# Substitutions in a minibinder against a cyanobacterial 2TM effector domain protein

The binder covers a surface formed mainly by the target's N-terminal helix, a helix near its C-terminus and the loop that ends the chain. The target is the SMODS and SLOG-associating 2TM effector domain-containing protein from Cyanobacteriota, and the binder is a helical minibinder of 75 residues. All structures and effects on binding described here are computed predictions, not laboratory measurements.

Target sequence: MNDNSTVSETQLNTLRSQIASSLEKAQAQKNALKRKNARYITTNIILSALAALLAGMAGTIGNAQNWKVTCLFAAVCSAGVTVTTKLQTAEQLTEASECVGQLKALKVETVTPTYDLGQVSGKYQQILSEFSAIDI

Starting binder: SPSPEAAAEAEFMIQILTGVIRHLTLAIKGFKKEIEANKDDDSEEAKDYIEYNKGRIVEKKAERKKARERIAALQ

Modelled complex:
């Protein structure tokens, strides 16, 4: 019985180490995505301000065809950057945050008095299969 | 010859590593899909994204090779 307890503890420690490594990688990716998302928001604000300046300049020049084309181009570029960047980054950040949350919960489960090694291992395998885009 | 306890530990680690390899294979497939989806976009943003995905593929292939070597060492 003591030997079985030692073997289970060794397997649990191996699984804990694997979970901790996966959590570290997933947390690093989440933090990188947070920084990337902040940069894209800042870039979108700058592009929108430049588009407004170009539209204002076209208005002062007084040629309606030139300023209309300039405003349309700037609006399309700004909208395109905003839509593509926000959708892609927000989805990635949400997925990374969910993965981090599940790995944290699993790590806590490994230290509860009533843990089940098979159940925790199965949950870890499920996380590996569900979060293929996240560093684990 | 290995003890039953050592064989059980090796089999448990192989199960974990098999899951890791499956994850890395899916990740590589995803990065390749992103490259293909952007290959005809000539914008600088798309070119940077393609290079980013290529770097991720190289990284994940190296991790997958290490995991396969660990499995071979346990068998």
């Amino acid at each position: 019985m003591n030997d079985n307890s030692t073997v289970s503890e060794t397997q649990l420690n191996t699984l804990r180490s694997q979970i901790a490594s996966s959590l570290e990688k997933a947390q690093a990716q989440k933090n990188a995505l947070k920084r990337k998302n902040a940069r894209y928001i800042t870039t979108n604000i700058i592009l929108s301000a430049l588009a407004a300046l170009l539209a204002g300049m076209a208005g002062t020049i007084g040629n309606a065809q030139n300023w209309k084309v300039t405003c349309l181009f700037a609006a399309v570029c700004s909208a395109g950057v905003t839509v593509t960047t926000k959708l892609q980054t927000a989805e990635q950040l949400t997925e990374a945050s969910e993965c981090v949350g599940q790995l944290k919960a699993l790590k806590v489960e490994t230290v509860t008095p009533t843990y089940d090694l098979g159940q925790v291992s199965g949950k870890y395998q499920q996380i590996l299969s569900e979060f293929s885009a996240i560093d684990i | 010859s290995p003890s039953p306890e050592a064989a059980a530990e090796a089999e448990f680690m192989i199960q974990i590593l098999t899951g890791v390899i499956r994850h890395l294979t899916l990740a590589i497939k995803g990065f390749k899909k992103e490259i293909e989806a952007n290959k005809d976009d000539d914008s600088e943003e798309a070119k940077d994204y393609i290079e980013y995905n290529k770097g991720r593929i190289v990284e994940k292939k190296a991790e997958r090779k290490k995991a396969r070597e660990r499995i071979a060492a346990l068998q």

Each candidate is made from and compared with the baseline, the best design up to that point. Substitutions are always in the binder, and target residues are marked as such.

## M13V+I16Y+H23I

M13V+I16Y+H23I is predicted to bind far worse than the starting design, with no reliable placement on the target. In the baseline, M13 rests on target T14 and I16 on target Q18. H23, also in helix 1, hydrogen-bonds to the backbone of target L128 and I134. An isoleucine side chain cannot make these bonds, which may contribute to the loss.

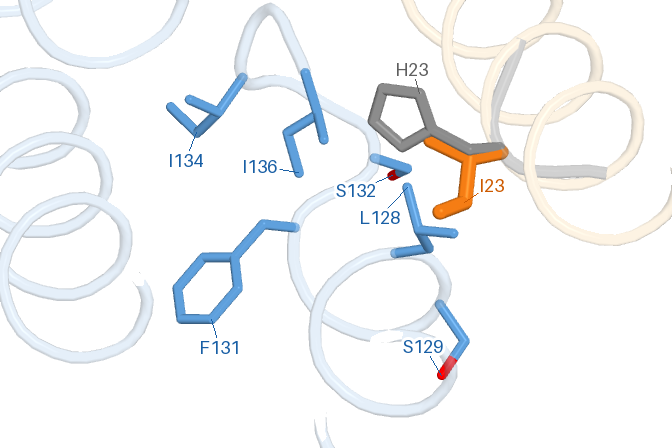
H23I overlaid on the baseline pose near target L128, S132 and I134, with the old side chain gray, the new one orange and target residues blue. The close-ups each come from a single predicted structure, whose polar contacts are dashed; a bond that most other predictions lack is treated as absent in the text.

## V20M+H23F+L26N

V20M+H23F+L26N is expected to be a much weaker binder, and its position is uncertain. Phenylalanine keeps a ring at 23 but lacks histidine's hydrogen-bonding nitrogens. The other substitutions lengthen V20, which grazes target Q18 and L128, and put a polar group where L26 meets target S132.

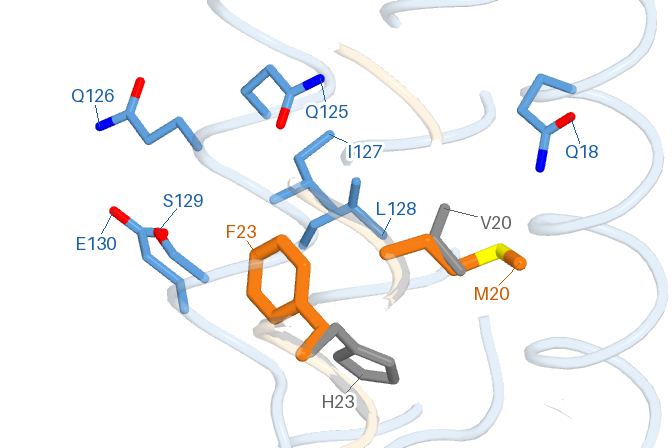
H23F and V20M overlaid on the baseline pose near target Q18 and L128.

## A27G+E45D

A27G+E45D is predicted to bind far better and becomes the baseline. In helix 2, E45 has no lasting contact, whereas the shorter D45 lies against target V83. Position 27 only brushes target S132 before and after, but binder R56 gains a hydrogen bond to the backbone of target A133. Removing a methyl group may let the binder settle against the terminal loop, though neither substitution is tested alone.

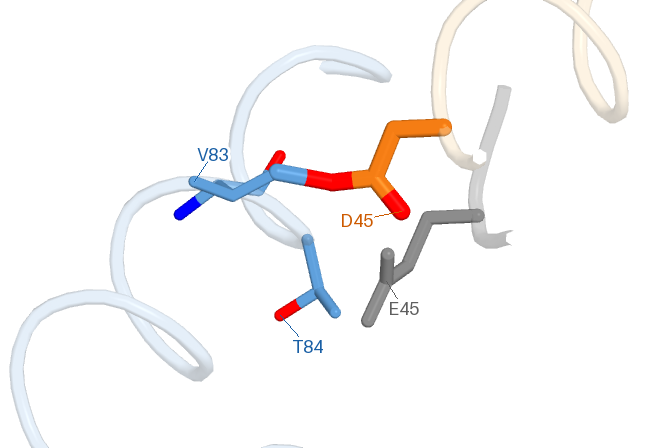
E45D beside target V83 and T84.

## F12R+G19E+G27T

F12R+G19E+G27T is predicted to be strongly deleterious, and no dependable complex emerges. A charge replaces the ring lying on target Q11 and L15. Side chains also appear at G19, near target Q125 and L128, and at G27, near target S132, where room may be scarce.

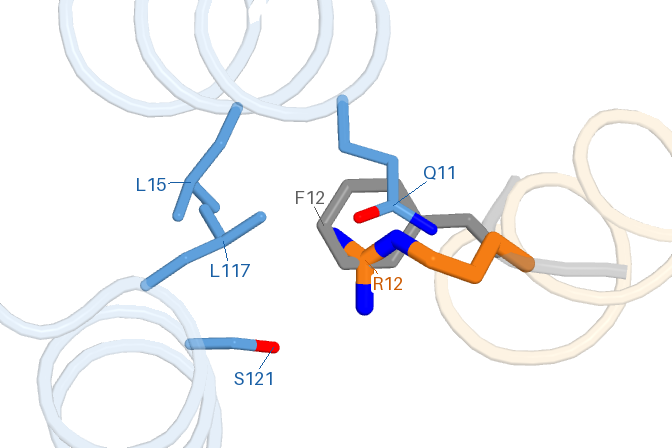
F12R with target Q11, L15, L117 and S121.

## G19L+D41W

G19L+D41W is predicted to bind much worse and has no well-defined binding mode. Leucine may crowd target Q125 and L128, while tryptophan cannot reproduce the salt bridge from D41, in the binder's loop, to target K86.

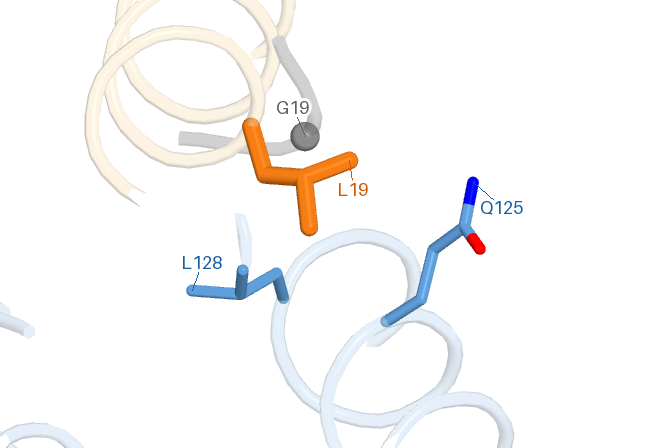
G19L facing target Q125 and L128.

## F12A+F31Y+D41N

A weaker binder is expected from F12A+F31Y+D41N. A12 touches target Q11 and T14 but no longer reaches target L15, suggesting a loss of hydrophobic packing. N41 gives up the salt bridge to target K86, and Y31 only skims target S132 and A133. Contacts also shift along the start of helix 1, with E5 moving from target V7 to target T6.

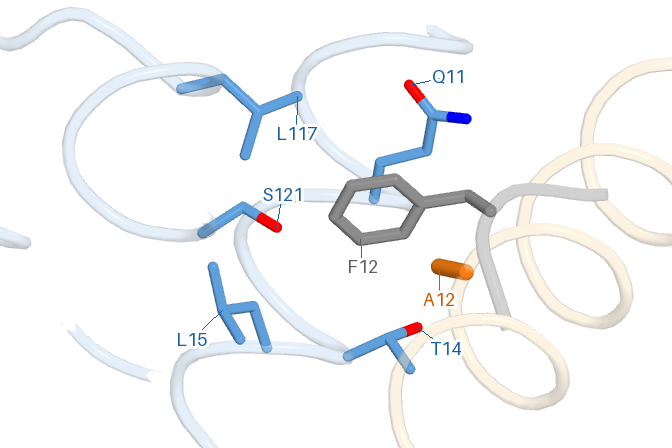
F12A with target Q11, T14 and L15.

## H23F+D45M

H23F+D45M is predicted to be highly deleterious, leaving the binder without a credible placement. Phenylalanine removes the groups that bond to the backbone of target L128 and I134, a plausible cause. Replacing D45, which sits on target V83, may add to the cost.

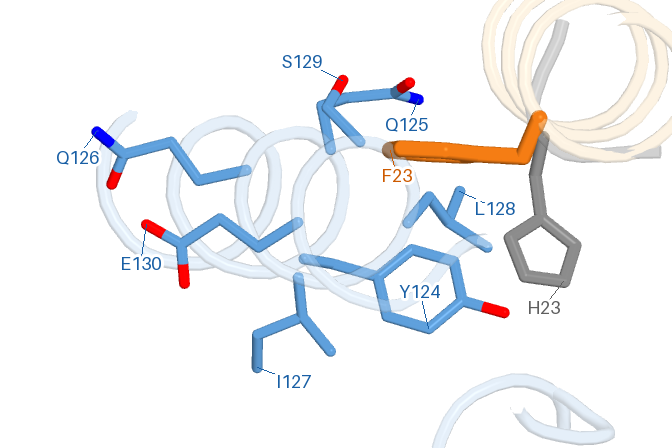
H23F overlaid on the baseline pose near target L128 and S129.

## F12T+G19L

Far worse binding is predicted for F12T+G19L, and the complex is unresolved. Threonine is probably too short to replace the ring on target L15, while leucine adds bulk where G19 passes target Q125 and L128.

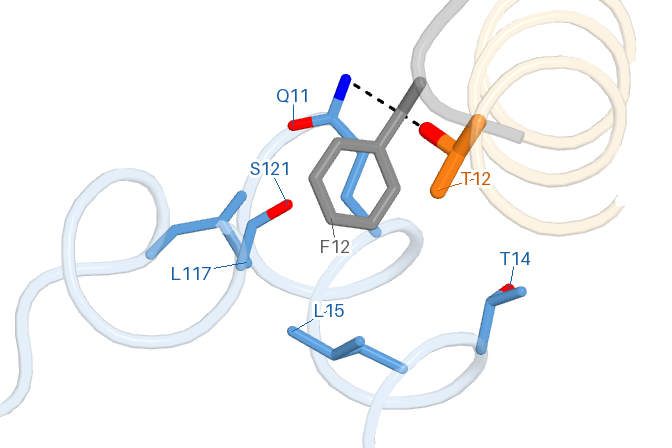
F12T with target Q11, T14 and L15.

## V20L+D41W

V20L+D41W is expected to be a weaker binder. L20 settles against target L128, which valine only grazes, while W41 loses the salt bridge to target K86 and finds no lasting partner. The contacts do not establish which substitution is responsible.

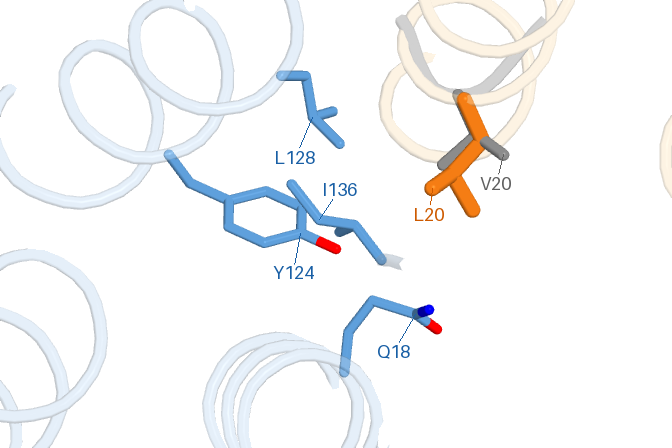
V20L among target Q18, Y124, L128 and I136.

## F12D+R56I

F12D+R56I is predicted to bind far worse, with no trustworthy pose. Aspartate brings a charge to the site beside hydrophobic target L15. Isoleucine can make neither R56's salt bridge to target D135 nor its hydrogen bond to the backbone of target A133, so both regions probably suffer.

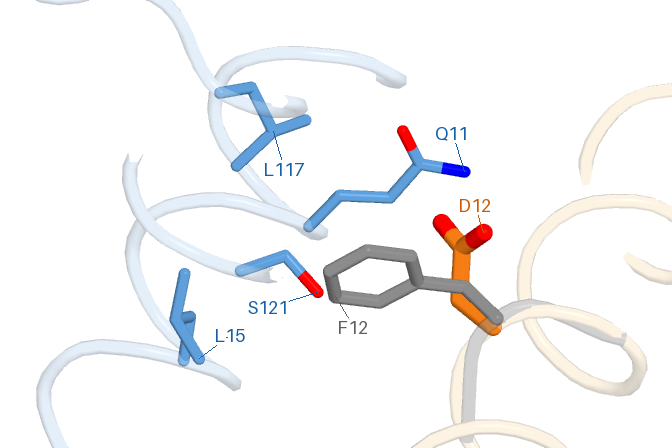
F12D overlaid on the baseline pose near target Q11 and L15.

## M13Q+D41E+E59R

M13Q+D41E+E59R is predicted to be beneficial, and all three substitutions join the baseline. E59 sits close to the likewise negative target D135. R59 makes no lasting contact, so relief of repulsion is a plausible reason, although it is not isolated. Q13, like methionine, only brushes target T14. The gain comes despite E41 losing the salt bridge to target K86 and binder E5 approaching the like charge of target D3.

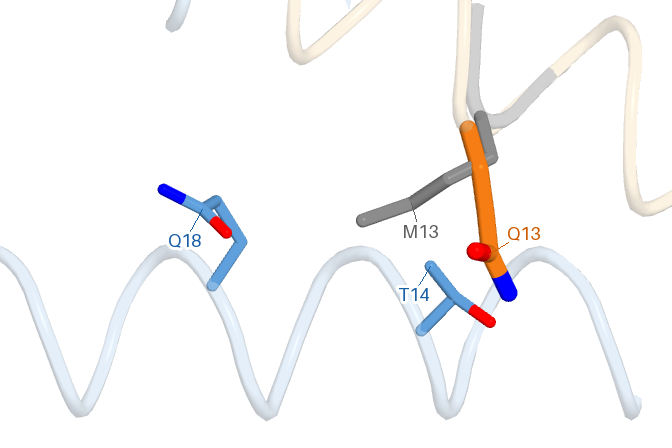
M13Q near target T14 and Q18.

## Q13Y+D45L+R56T

Q13Y+D45L+R56T is expected to be a much weaker binder. L45 loses the hydrogen bond that D45 now makes to target T85, and T56 loses arginine's links to target A133 and D135. Y13 gains packing against target T14, apparently too little to offset these polar losses.

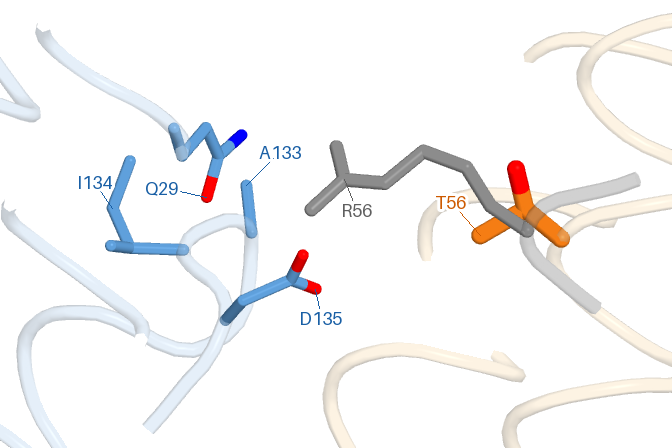
R56T with target Q29, A133 and D135.

## G19I+H23I+K60H

A large deleterious effect is predicted for G19I+H23I+K60H, which cannot be placed reliably. I19 may crowd target Q125 and L128, and I23 cannot bond to the target backbone as histidine does. H60, shorter than lysine and mostly uncharged, is unlikely to keep the salt bridge to target D135.

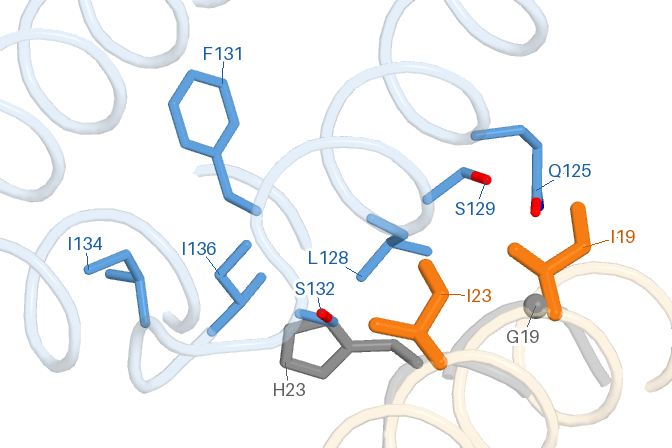
H23I and G19I overlaid on the baseline pose near target Q125, L128 and I134.

## E9M+F12R+Y49I

E9M+F12R+Y49I is predicted to bind much worse and has no settled position. M9 lacks the carboxylate that hydrogen-bonds to target T14, and arginine probably suits the patch around target L15 less well than phenylalanine. Y49 makes only glancing contact with target Q92, so its role is unclear.

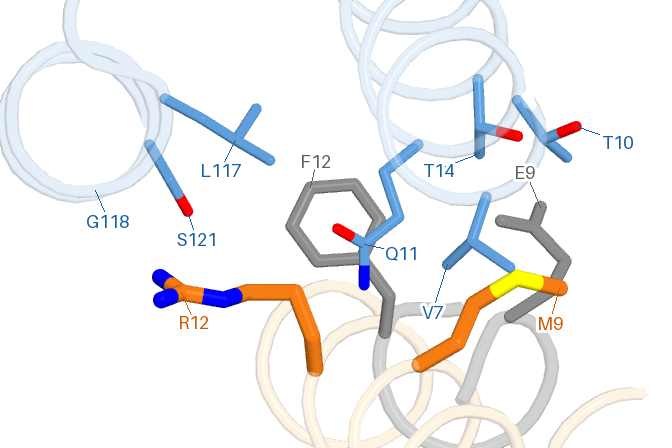
F12R and E9M with target T10, Q11, T14 and S121.

## L26S+G27A+R56Q

A far weaker binder is expected from L26S+G27A+R56Q. Positions 26 and 27 still skim target S132, but Q56 holds neither target A133 nor target D135. Binder F31 also leaves target A133, and binder E63 comes near the like charge of target D135. Together these changes suggest a looser grip on the terminal loop.

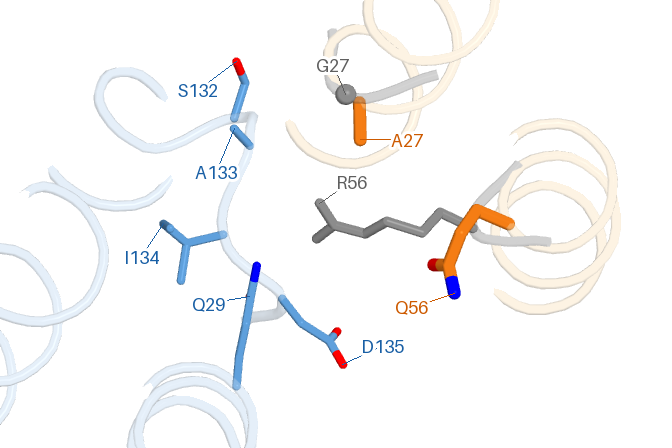
R56Q and G27A beside target S132, A133 and D135.

## E5Q+Q13I+G19L

E5Q+Q13I+G19L is predicted to be strongly deleterious. Q5 stays on target V7 and removes a like charge near target D3, while I13 still just grazes target T14. L19 presses against target Q125, and the backbone hydrogen bond between binder Q15 and that residue disappears. Leucine may therefore hold the helices apart.

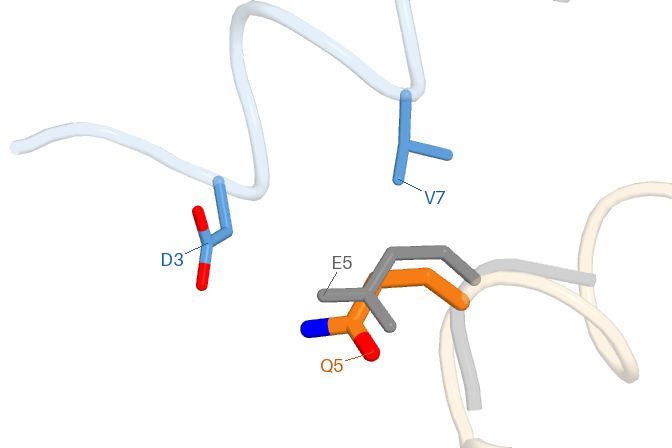
E5Q near target D3 and V7.

## H23R+F31Y+R56Q

H23R+F31Y+R56Q is predicted to bind far worse, with no convincing complex. Arginine can donate hydrogen bonds but may be too long for histidine's niche among target L128, S132 and I136. Q56 removes a charge paired with target D135, and Y31 adds a hydroxyl to the ring resting on target A133.

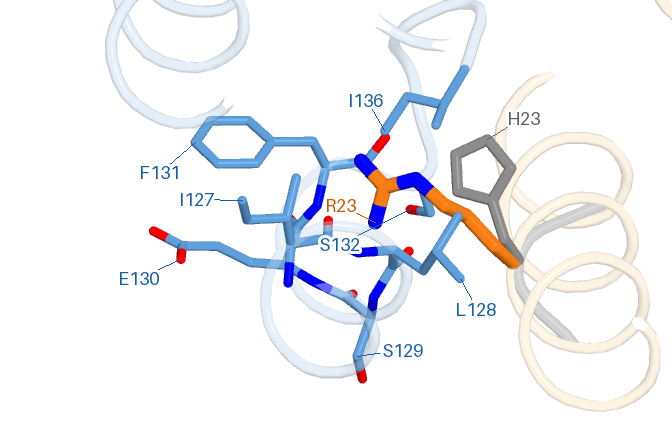
H23R overlaid on the baseline pose near target L128, S132 and I136.

## M13Q+A27G+D41E+E45D+E59R

The best design of the series carries these five substitutions and is expected to be a much stronger binder than the start, with a confidently modelled interface.

Final sequence: SPSPEAAAEAEFQIQILTGVIRHLTLGIKGFKKEIEANKDEDSEDAKDYIEYNKGRIVRKKAERKKARERIAALQ

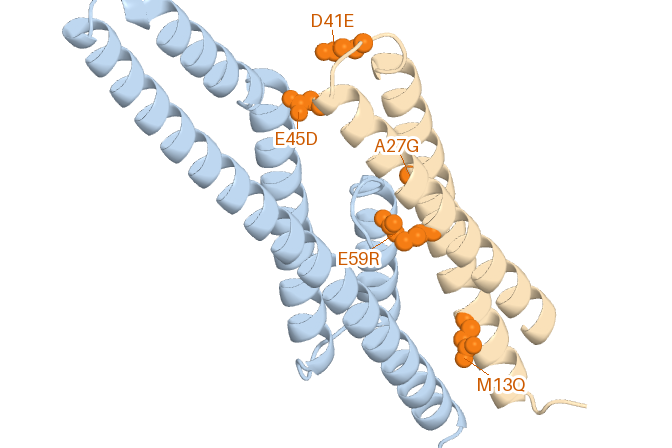
The final complex, with the target pale blue, the binder pale orange and side chains that differ from the start as orange spheres.

## What the predictions favor

Along helix 1, the predictions favor a large hydrophobic side chain such as F12 against target L15, supported by I16 and by hydrogen bonds from E9 and Q15. They favor histidine at 23, which combines packing with bonds to the target backbone, and glycine at 19 and 27, where the chains pass close together. V20 and F31 add packing on target L128 and A133, respectively.

In helix 2, they favor long, positive side chains at 56 and 60 to pair with target D135, no negative charge at 59, and aspartate at 45 near target T85. The salt bridge from position 41 appears dispensable.

The changes to avoid are bulk at 19 or 27, small or charged residues at 12, and replacement of H23 or R56. Because every candidate combines substitutions, these preferences are inferences from the series as a whole.